Mutations in a nanobody designed against a mycobacterial SnoaL-like domain protein

The target is a SnoaL-like domain protein from Mycobacterium. The site is a largely hydrophobic stretch of β-strands with neighbouring loops and the chain's N-terminal segment. All structures and binding effects described here come from computation rather than experiment.

Target sequence: MQQYTPDVEYVEHAAGTMRGRDEVLAWIRKTMSTFPGSHMVAFPALWSVIDEPTGRIICELDNPMKDPGDGTVISATNITILTYAGDGLWCRQEDIYNPLRFVRAAMKWCKKAEQLGTLDEDAARWMRQYGGDK

Starting nanobody, 116 residues: QVQLQESGGGLVQAGGSLRLSCAASGNIYDVFLIGWYRQAPGKEREFVAGILLSLPILADSVKGRFTISRDNAKNTVYLQMNSLKPEDTAVYYCAAQEIAPLFRYWGQGTQVTVSS

Predicted structure:
């Protein structure tokens, strides 16, 4: 069952704007199956507010990465804005974040996992693409 | 995973009252909207009421007759249905939504039948 309206707009700062359920679902599936999203285990709200006059929820979400093997918690945060359309449905989502903080968190996770011998090939491939002596 | 278990359905006379309960369990910390939908025979499932964070939201068709509340200690949401009409006859489903990714979980449903 879809939680979005058929004409939903999803604004993602790195990927741009997806329109309609099919584009949004394809983006979500790709993000959750590709490192670093595939290694994020939950998205707890650190705080949230309701802006009733505009029908919006604004929240800061944590994005903790799975344990690399020593109990270390590595995360980054984003702001999500959801616009309510009534009837339990959402017509707009915007994710606001500093992409460099997510790159740094993912790199830190990869280096920790490498030290522990737990680095998987998908994460290793990502690290080669973004890593080195930069 | 979120598991939702409804209870409290049954047969009631028109003008009567029922209280539905939805007990939520599992990984519930990311749930931001929890509430009730209903589906009458041959109709699409429709939103009835929910709690968005701490804010009660009611569909126009039930305002003034239904109220929704939450017991955080029990992780349970209650739908108090008053002044019931035969048109309220439906299977009532508890549903929960998480923010990221935005997913909706469903309970098994509980039958409410309002006789005239």
């Amino acid at each position: 069952m879809q939680q979005y309206t058929p004409d939903v707009e999803y604004v993602e700062h790195a990927a741009g704007t997806m329109r309609g359920r099919d584009e949004v679902l394809a983006w979500i599936r790709k993000t959750m199956s590709t490192f670093p999203g595939s290694h994020m285990v939950a998205f707890p709200a650190l705080w949230s507010v309701i802006d009733e006059p505009t029908g919006r929820i604004i929240c800061e979400l944590d994005n903790p990465m799975k344990d690399p093997g020593d109990g270390t918690v590595i995360s980054a945060t984003n702001i999500t804005i959801l616009t309510y359309a009534g009837d339990g449905l959402w017509c707009r989502q915007e994710d606001i974040y500093n992409p460099l903080r997510f790159v740094r968190a993912a790199m830190k996770w990869c280096k920790k996992a490498e030290q522990l011998g737990t680095l998987d090939e998908d994460a290793a491939r990502w690290m080669r693409q973004y890593g080195g002596d930069k | 995973q979120v598991q939702l278990q409804e209870s409290g359905g049954g047969l009631v006379q028109a003008g009567g009252s029922l209280r539905l309960s939805c007990a939520a369990s599992g990984n519930i910390y990311d749930v931001f909207l929890i509430g009730w939908y209903r589906q009458a025979p041959g109709k699409e499932r429709e939103f009835v009421a929910g709690i968005l964070l701490s804010l009660p939201i009611l569909a126009d068709s039930v305002k003034g007759r239904f109220t929704i509340s939450r017991d955080n200690a029990k992780n349970t949401v209650y739908l108090q249905m008053n002044s019931l009409k035969p048109e309220d006859t439906a299977v009532y489903y508890c549903a929960a939504q998480e923010i990221a990714p935005l997913f909706r979980y469903w309970g098994q449903g509980t039958q409410v039948t309002v006789s005239s």

Residues are numbered sequentially along each chain, not by an antibody scheme. Every mutation is in the binder, and each round starts from the running best, initially the starting nanobody.

Round 1 makes p.Asp30Asn in CDR1 and p.Arg104Thr in CDR3. Asp30 only grazes target residues Ala42 to Ala45, while Arg104 contacts target Gln3 and hydrogen-bonds to the target's Gly88 backbone. Predicted binding is greatly improved, giving a new running best. Asn30 hydrogen-bonds to the backbone of target Phe43 and Ala45 and rests against Pro44, and Thr104 hydrogen-bonds to target Gln3. Unlike aspartate, asparagine can donate hydrogen bonds to backbone carbonyls, which may help, although either mutation could be responsible.

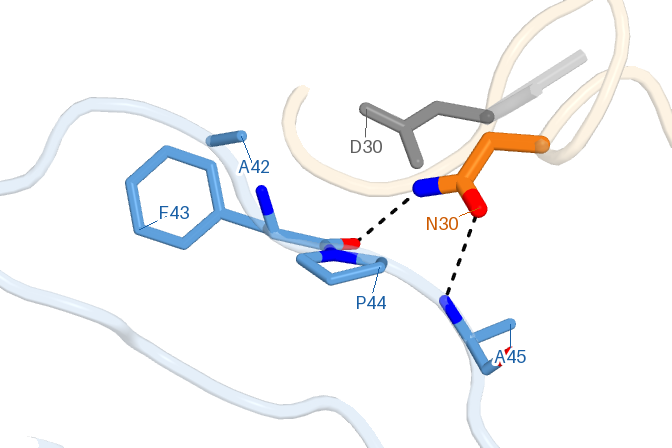
p.Asp30Asn beside target Ala42 to Ala45, with the old side chain gray, the new one orange and target residues blue. Dashes in these pictures mark polar contacts in a single prediction; the discussion ignores those that don't recur across predictions.

Round 2 tries p.Leu53Gly and p.Ile57Phe in CDR2. Leu53 lies against target Val49, Ile50 and Ile57, and the binder's own Ile57 meets target Tyr84. The variant is predicted to bind more weakly and is dropped. Phe57 still reaches target Tyr84, but Gly53 hardly meets target Ile50, so lost hydrophobic cover is a plausible cause.

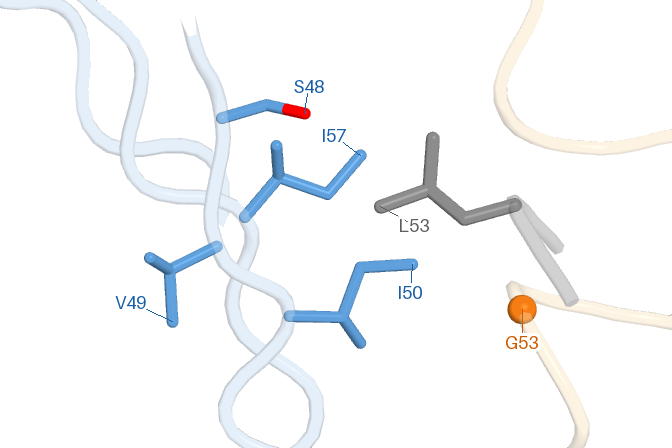
p.Leu53Gly with target Ser48, Val49, Ile50 and Ile57.

Round 3 pairs p.Tyr29Ile in CDR1 with p.Phe103Lys in CDR3. Tyr29 has no steady target contact, and Phe103 only brushes target Gln3. The pair is predicted to strengthen binding and is carried forward. Ile29 and Lys103 merely skim target Ala45 and Gln3, respectively, and binder Leu52 gains target Tyr84. The mutated residues' own contacts do not explain the gain.

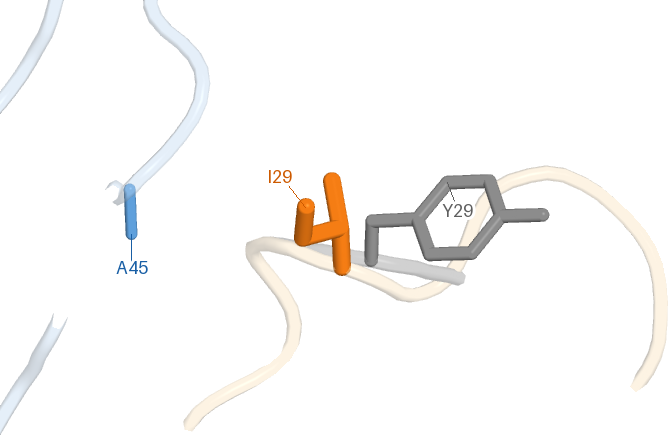
p.Tyr29Ile near target Ala45.

Round 4 introduces p.Leu52Trp in CDR2 and p.Leu102Gln in CDR3. Leu52 sits against target Ile50, Ile57, Tyr84 and Trp90, and Leu102 against target Gln3, Tyr4 and Trp90. Predicted binding is sharply reduced, and both are discarded. The complex cannot be modelled with confidence, so the new contacts are unknown. Tryptophan may be too bulky, or glutamine too polar, for these positions beside target Trp90.

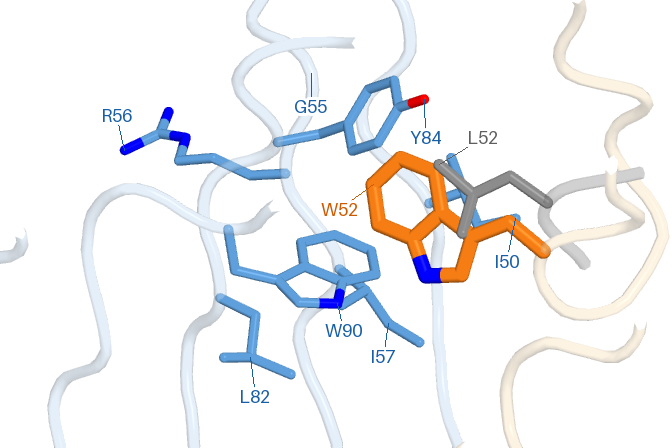
p.Leu52Trp among target residues including Ile50, Ile57, Tyr84 and Trp90.

Round 5 makes p.Leu102Tyr and p.Lys103Tyr, replacing the leucine on target Gln3, Tyr4 and Trp90 and the lysine that skims Gln3. The design scores below the running best and is set aside. Tyr102 contacts target Tyr4 and Ile28 and hydrogen-bonds to Gln93, while the Tyr103 backbone bonds to target Gln3. Position 102 no longer reaches target Trp90, a loss the new hydrogen bonds may not repay.

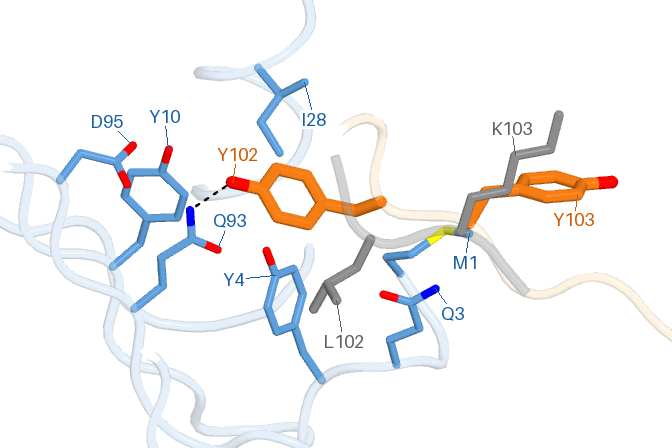
p.Leu102Tyr and p.Lys103Tyr with target Gln3, Tyr4, Ile28 and Gln93.

Round 6 combines p.Phe32Trp in CDR1 with p.Leu53Ala. Phe32 touches target Ala45, Ser48, Ile57 and Cys59, and Leu53 touches target Ile57. This design is predicted to bind much more weakly and is not kept. Trp32 trades target Ser48 for Leu61, Ala53 scarcely reaches target Ile50, and binder Asn30 loses its hold on target Pro44 and Ala45. The larger ring may displace CDR1 while alanine leaves a gap.

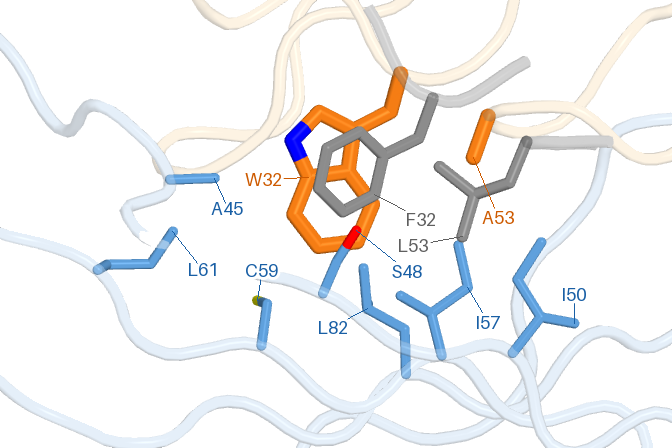
p.Phe32Trp and p.Leu53Ala with target Ala45, Ile50, Ile57, Cys59 and Leu61.

Round 7 tests p.Phe32Ile and p.Ile57Val, at the same phenylalanine and at the binder isoleucine on target Tyr84. The variant is predicted to bind more tightly and becomes the running best. Ile32 contacts target Trp90, and Val57 keeps target Tyr84. Binder Leu53 gains target Ser48 and Ile50, and binder Ile99 gains target Cys59. Smaller side chains may let the surrounding loops settle against the strands.

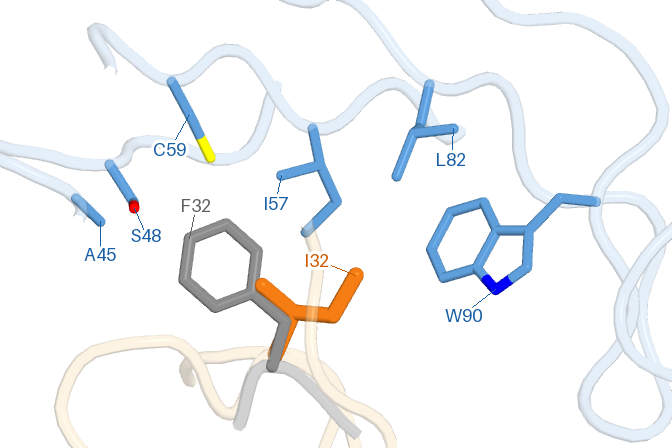
p.Phe32Ile with target Ala45, Ser48, Ile57, Cys59 and Trp90.

Round 8 makes p.Ser54Thr in CDR2 and p.Ile99Val in CDR3. Ser54 grazes target Ile50 and Glu52, and Ile99 lies on target Cys59, Thr80 and Leu82. Predicted binding is essentially unchanged, so the running best stands. Thr54 remains peripheral, and Val99 retains target Cys59 and Leu82, which apparently suffices.

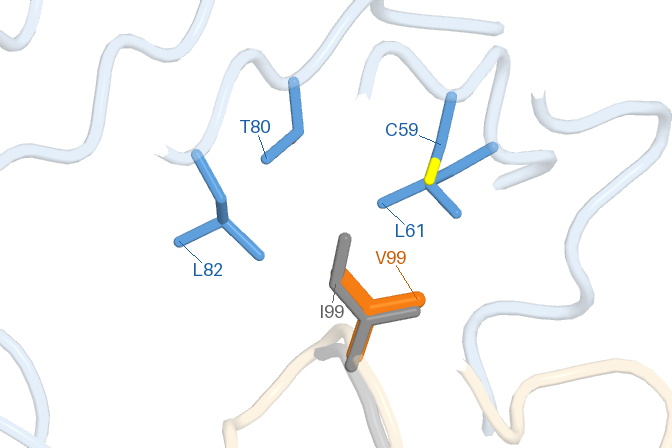
p.Ile99Val with target Cys59, Leu61, Thr80 and Leu82.

Round 9 again shortens the residue on target Cys59, Thr80 and Leu82 with p.Ile99Val, adding p.Pro101Phe at a CDR3 position without steady contact. The pair is predicted to be harmless but no better, and is not adopted. Val99 meets target Cys59 and Leu61, and Phe101 reaches target Ile28, Met32 and Phe43. Binder Asn30 loses its hydrogen bond to target Phe43, possibly offsetting the added contact.

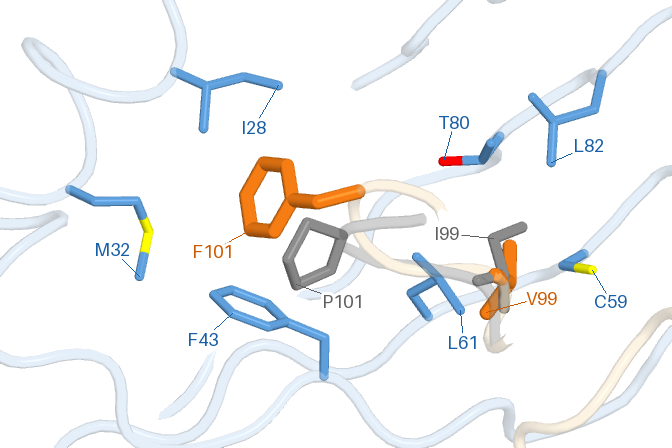
p.Ile99Val and p.Pro101Phe with target Ile28, Met32, Phe43, Cys59 and Leu61.

Round 10 introduces p.Val57Phe, opposite target Tyr84, and p.Ile99Tyr, over target Cys59, Thr80 and Leu82. Together they are predicted to be very harmful and are rejected. Phe57 keeps target Tyr84, and Tyr99 spreads across target Ala45, Cys59, Leu61 and Leu82. Binder Leu53 loses target Ile50, and binder Leu102 loses target Leu82, suggesting that one or both rings prop the interface apart.

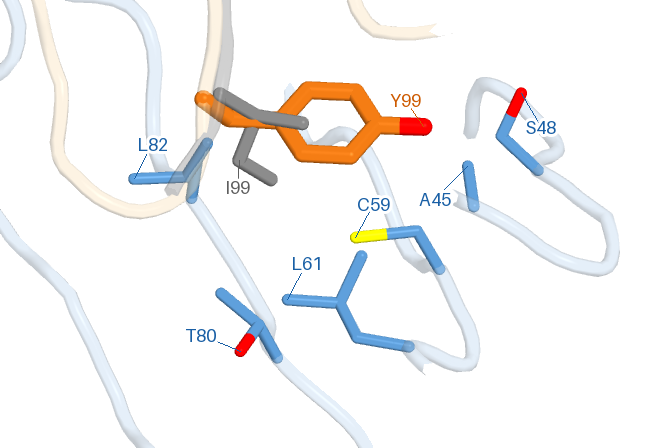
p.Ile99Tyr with target Ala45, Cys59, Leu61, Thr80 and Leu82.

Round 11 pairs p.Ile32Leu with p.Gln97Glu in CDR3. Ile32 rests on target Trp90, and Gln97 hydrogen-bonds to that residue and to the target's Gly88 backbone. The mutations are predicted to weaken binding and are dropped. Leu32 keeps target Trp90 and adds Ile57, but Glu97 makes neither hydrogen bond. Glutamate lacks the amide's donor group, a likely though unisolated cause.

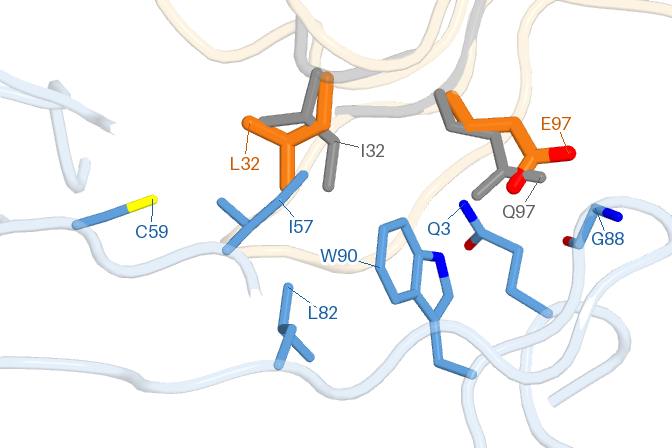
p.Ile32Leu and p.Gln97Glu with target Gln3, Ile57, Gly88 and Trp90.

Round 12 makes p.Ile29Tyr and p.Leu33Val in CDR1, where Ile29 skims target Ala45 and Leu33 skims target Tyr84 and Gly88. The variant scores about level with the running best, which is retained. Tyr29 stays marginal, Val33 contacts target Trp90, and binder Ser54 bonds to target Glu52, while binder Leu52 loses target Ile57. These shifts may cancel out.

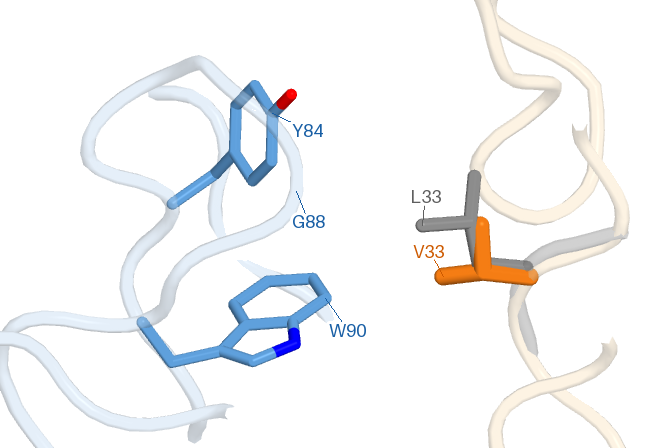
p.Leu33Val with target Tyr84, Gly88 and Trp90.

Round 13 brings together p.Ser54Thr, at the edge of target Ile50 and Glu52, and p.Pro101Phe, where proline has no steady partner. Predicted binding hardly moves, and neither is kept. Thr54 stays at the edge, and Phe101 again reaches target Ile28, Met32 and Phe43. Target Gln3 hydrogen-bonds to binder Tyr37 and Gln97 instead of Thr104. The extra aromatic contact again seems to bring no net benefit.

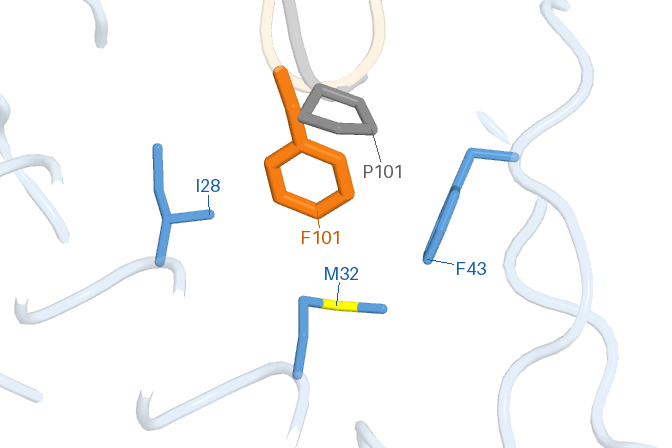
p.Pro101Phe with target Ile28, Met32 and Phe43.

Round 14 tries p.Ile99Val and p.Ala100Ser in CDR3. Ile99 covers target Cys59, Thr80 and Leu82, and Ala100 touches target Phe43 and Leu61. The pair is predicted to be neutral and is left behind. Val99 holds target Cys59 and Leu82, while Ser100 only brushes the alanine's partners, suggesting that those contacts contribute little.

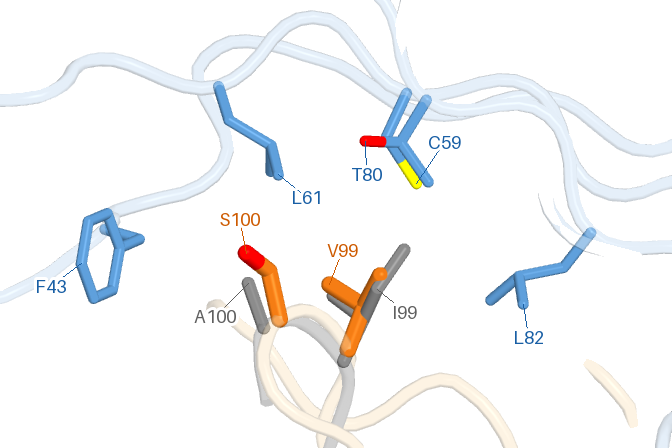
p.Ile99Val and p.Ala100Ser with target Phe43, Cys59, Leu61, Thr80 and Leu82.

Round 15 combines p.Ala59Pro in CDR2 with p.Leu102Gly. Ala59 grazes target Asp87, and Leu102 nestles among target Gln3, Tyr4, Leu82 and Trp90. The design scores far below the running best and is discarded. Pro59 remains marginal, and Gly102 offers only a backbone hydrogen bond to target Gln3. Losing the leucine's hydrophobic contacts is the likelier cause, though proline could also strain the backbone.

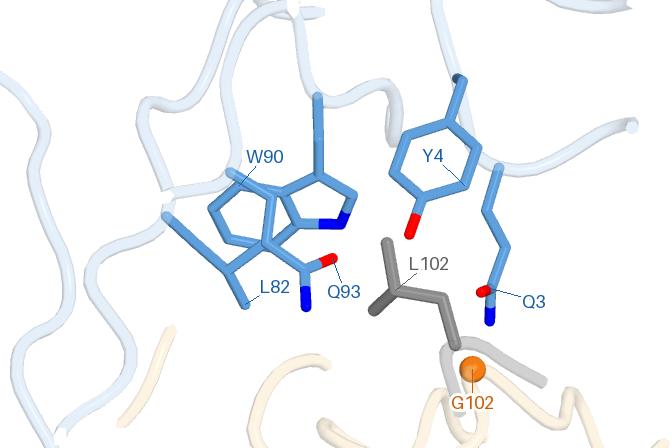
p.Leu102Gly with target Gln3, Tyr4, Leu82 and Trp90.

Round 16 makes p.Ile29Val, which skims target Ala45, and p.Leu53Ile, where leucine spans target Ser48, Val49, Ile50 and Ile57. Predicted binding is about the same, leaving the running best in place. Val29 remains peripheral, and Ile53 keeps target Ile50 and Ile57, probably preserving the cover that matters.

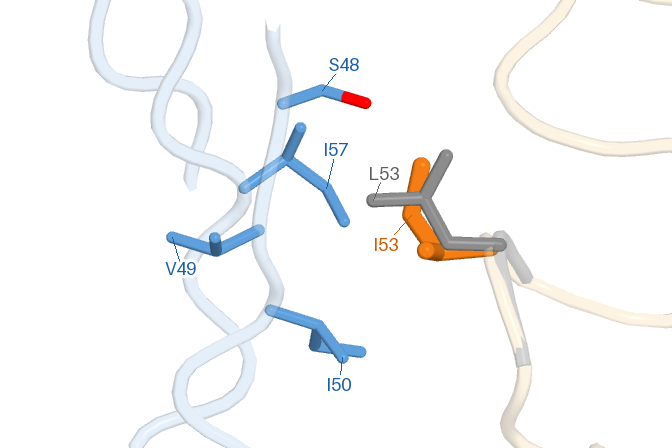
p.Leu53Ile with target Ser48, Val49, Ile50 and Ile57.

Round 17 introduces p.Leu33Asn and p.Lys103His. Leu33 lightly touches target Tyr84 and Gly88, and Lys103 lightly touches target Gln3. Together they are predicted to be harmless, without earning a place. Asn33 has no steady contact and His103 still skims target Gln3, consistent with tolerant rim positions.

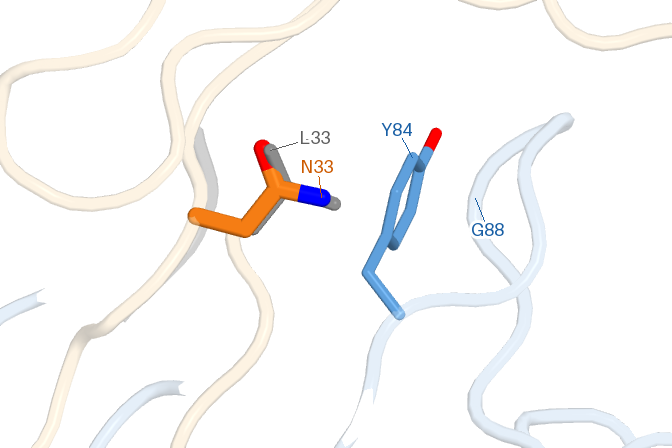
p.Leu33Asn near target Tyr84 and Gly88.

Round 18 tests p.Leu52Ile and p.Ala100Gln. Leu52 contacts target Ile50, Ile57, Tyr84 and Trp90, and Ala100 contacts target Phe43 and Leu61. Predicted binding is effectively unchanged, and the running best is retained. Both replacements keep these partners, and Gln100 adds a hydrogen bond to target Gln93. Isoleucine appears to fill the leucine's space adequately, and the new bond yields no evident gain.

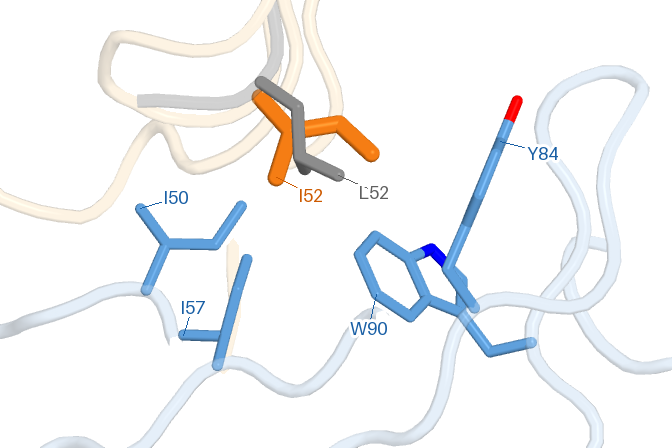
p.Leu52Ile with target Ile50, Ile57, Tyr84 and Trp90.

The overall best is the round 7 design, carrying p.Tyr29Ile, p.Asp30Asn, p.Phe32Ile, p.Ile57Val, p.Phe103Lys and p.Arg104Thr. It is predicted to bind much more tightly than the starting nanobody, with a confidently modelled interface.

Final sequence: QVQLQESGGGLVQAGGSLRLSCAASGNIINVILIGWYRQAPGKEREFVAGILLSLPVLADSVKGRFTISRDNAKNTVYLQMNSLKPEDTAVYYCAAQEIAPLKTYWGQGTQVTVSS

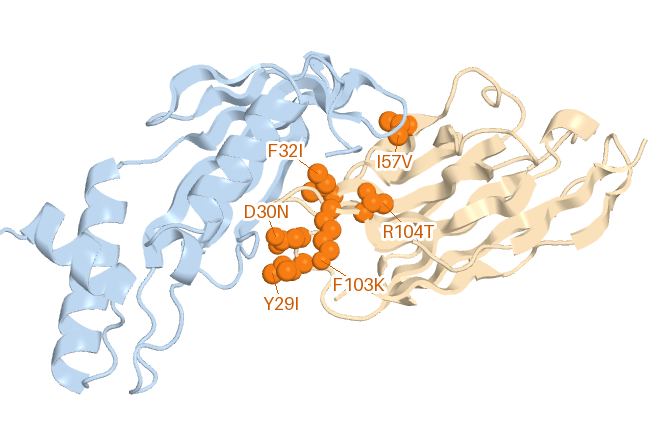
The whole final complex, with the target pale blue, the binder pale orange and side chains that differ from the start as orange spheres.

Because mutations come in pairs, preferences at single positions remain inferences. The predictions favor medium-sized aliphatic side chains over the target's hydrophobic strands. These are leucine or isoleucine at binder positions 52 and 53 against target Ile50 and Ile57, Ile32 and Leu102 against target Trp90, Val57 against target Tyr84, and isoleucine or valine at position 99 over target Cys59 and Leu82. Binder Phe47 and Leu55, never mutated, add contacts with target Asp87 and Gly88 and with target Ile50 and Glu52, respectively.

Around this core, the predictions favor neutral hydrogen-bonding residues: binder Asn30 for the backbone of target Phe43 and Ala45, Gln97 for target Gly88 and Trp90, and Thr104 for target Gln3. Binder positions 29, 33, 54, 100, 101 and 103 tolerate some variation. The predictions argue against aromatic rings at binder positions 32, 52, 57, 99 and 102, glycine or alanine at 53, glycine or glutamine at 102, and acidic residues at 30 and 97.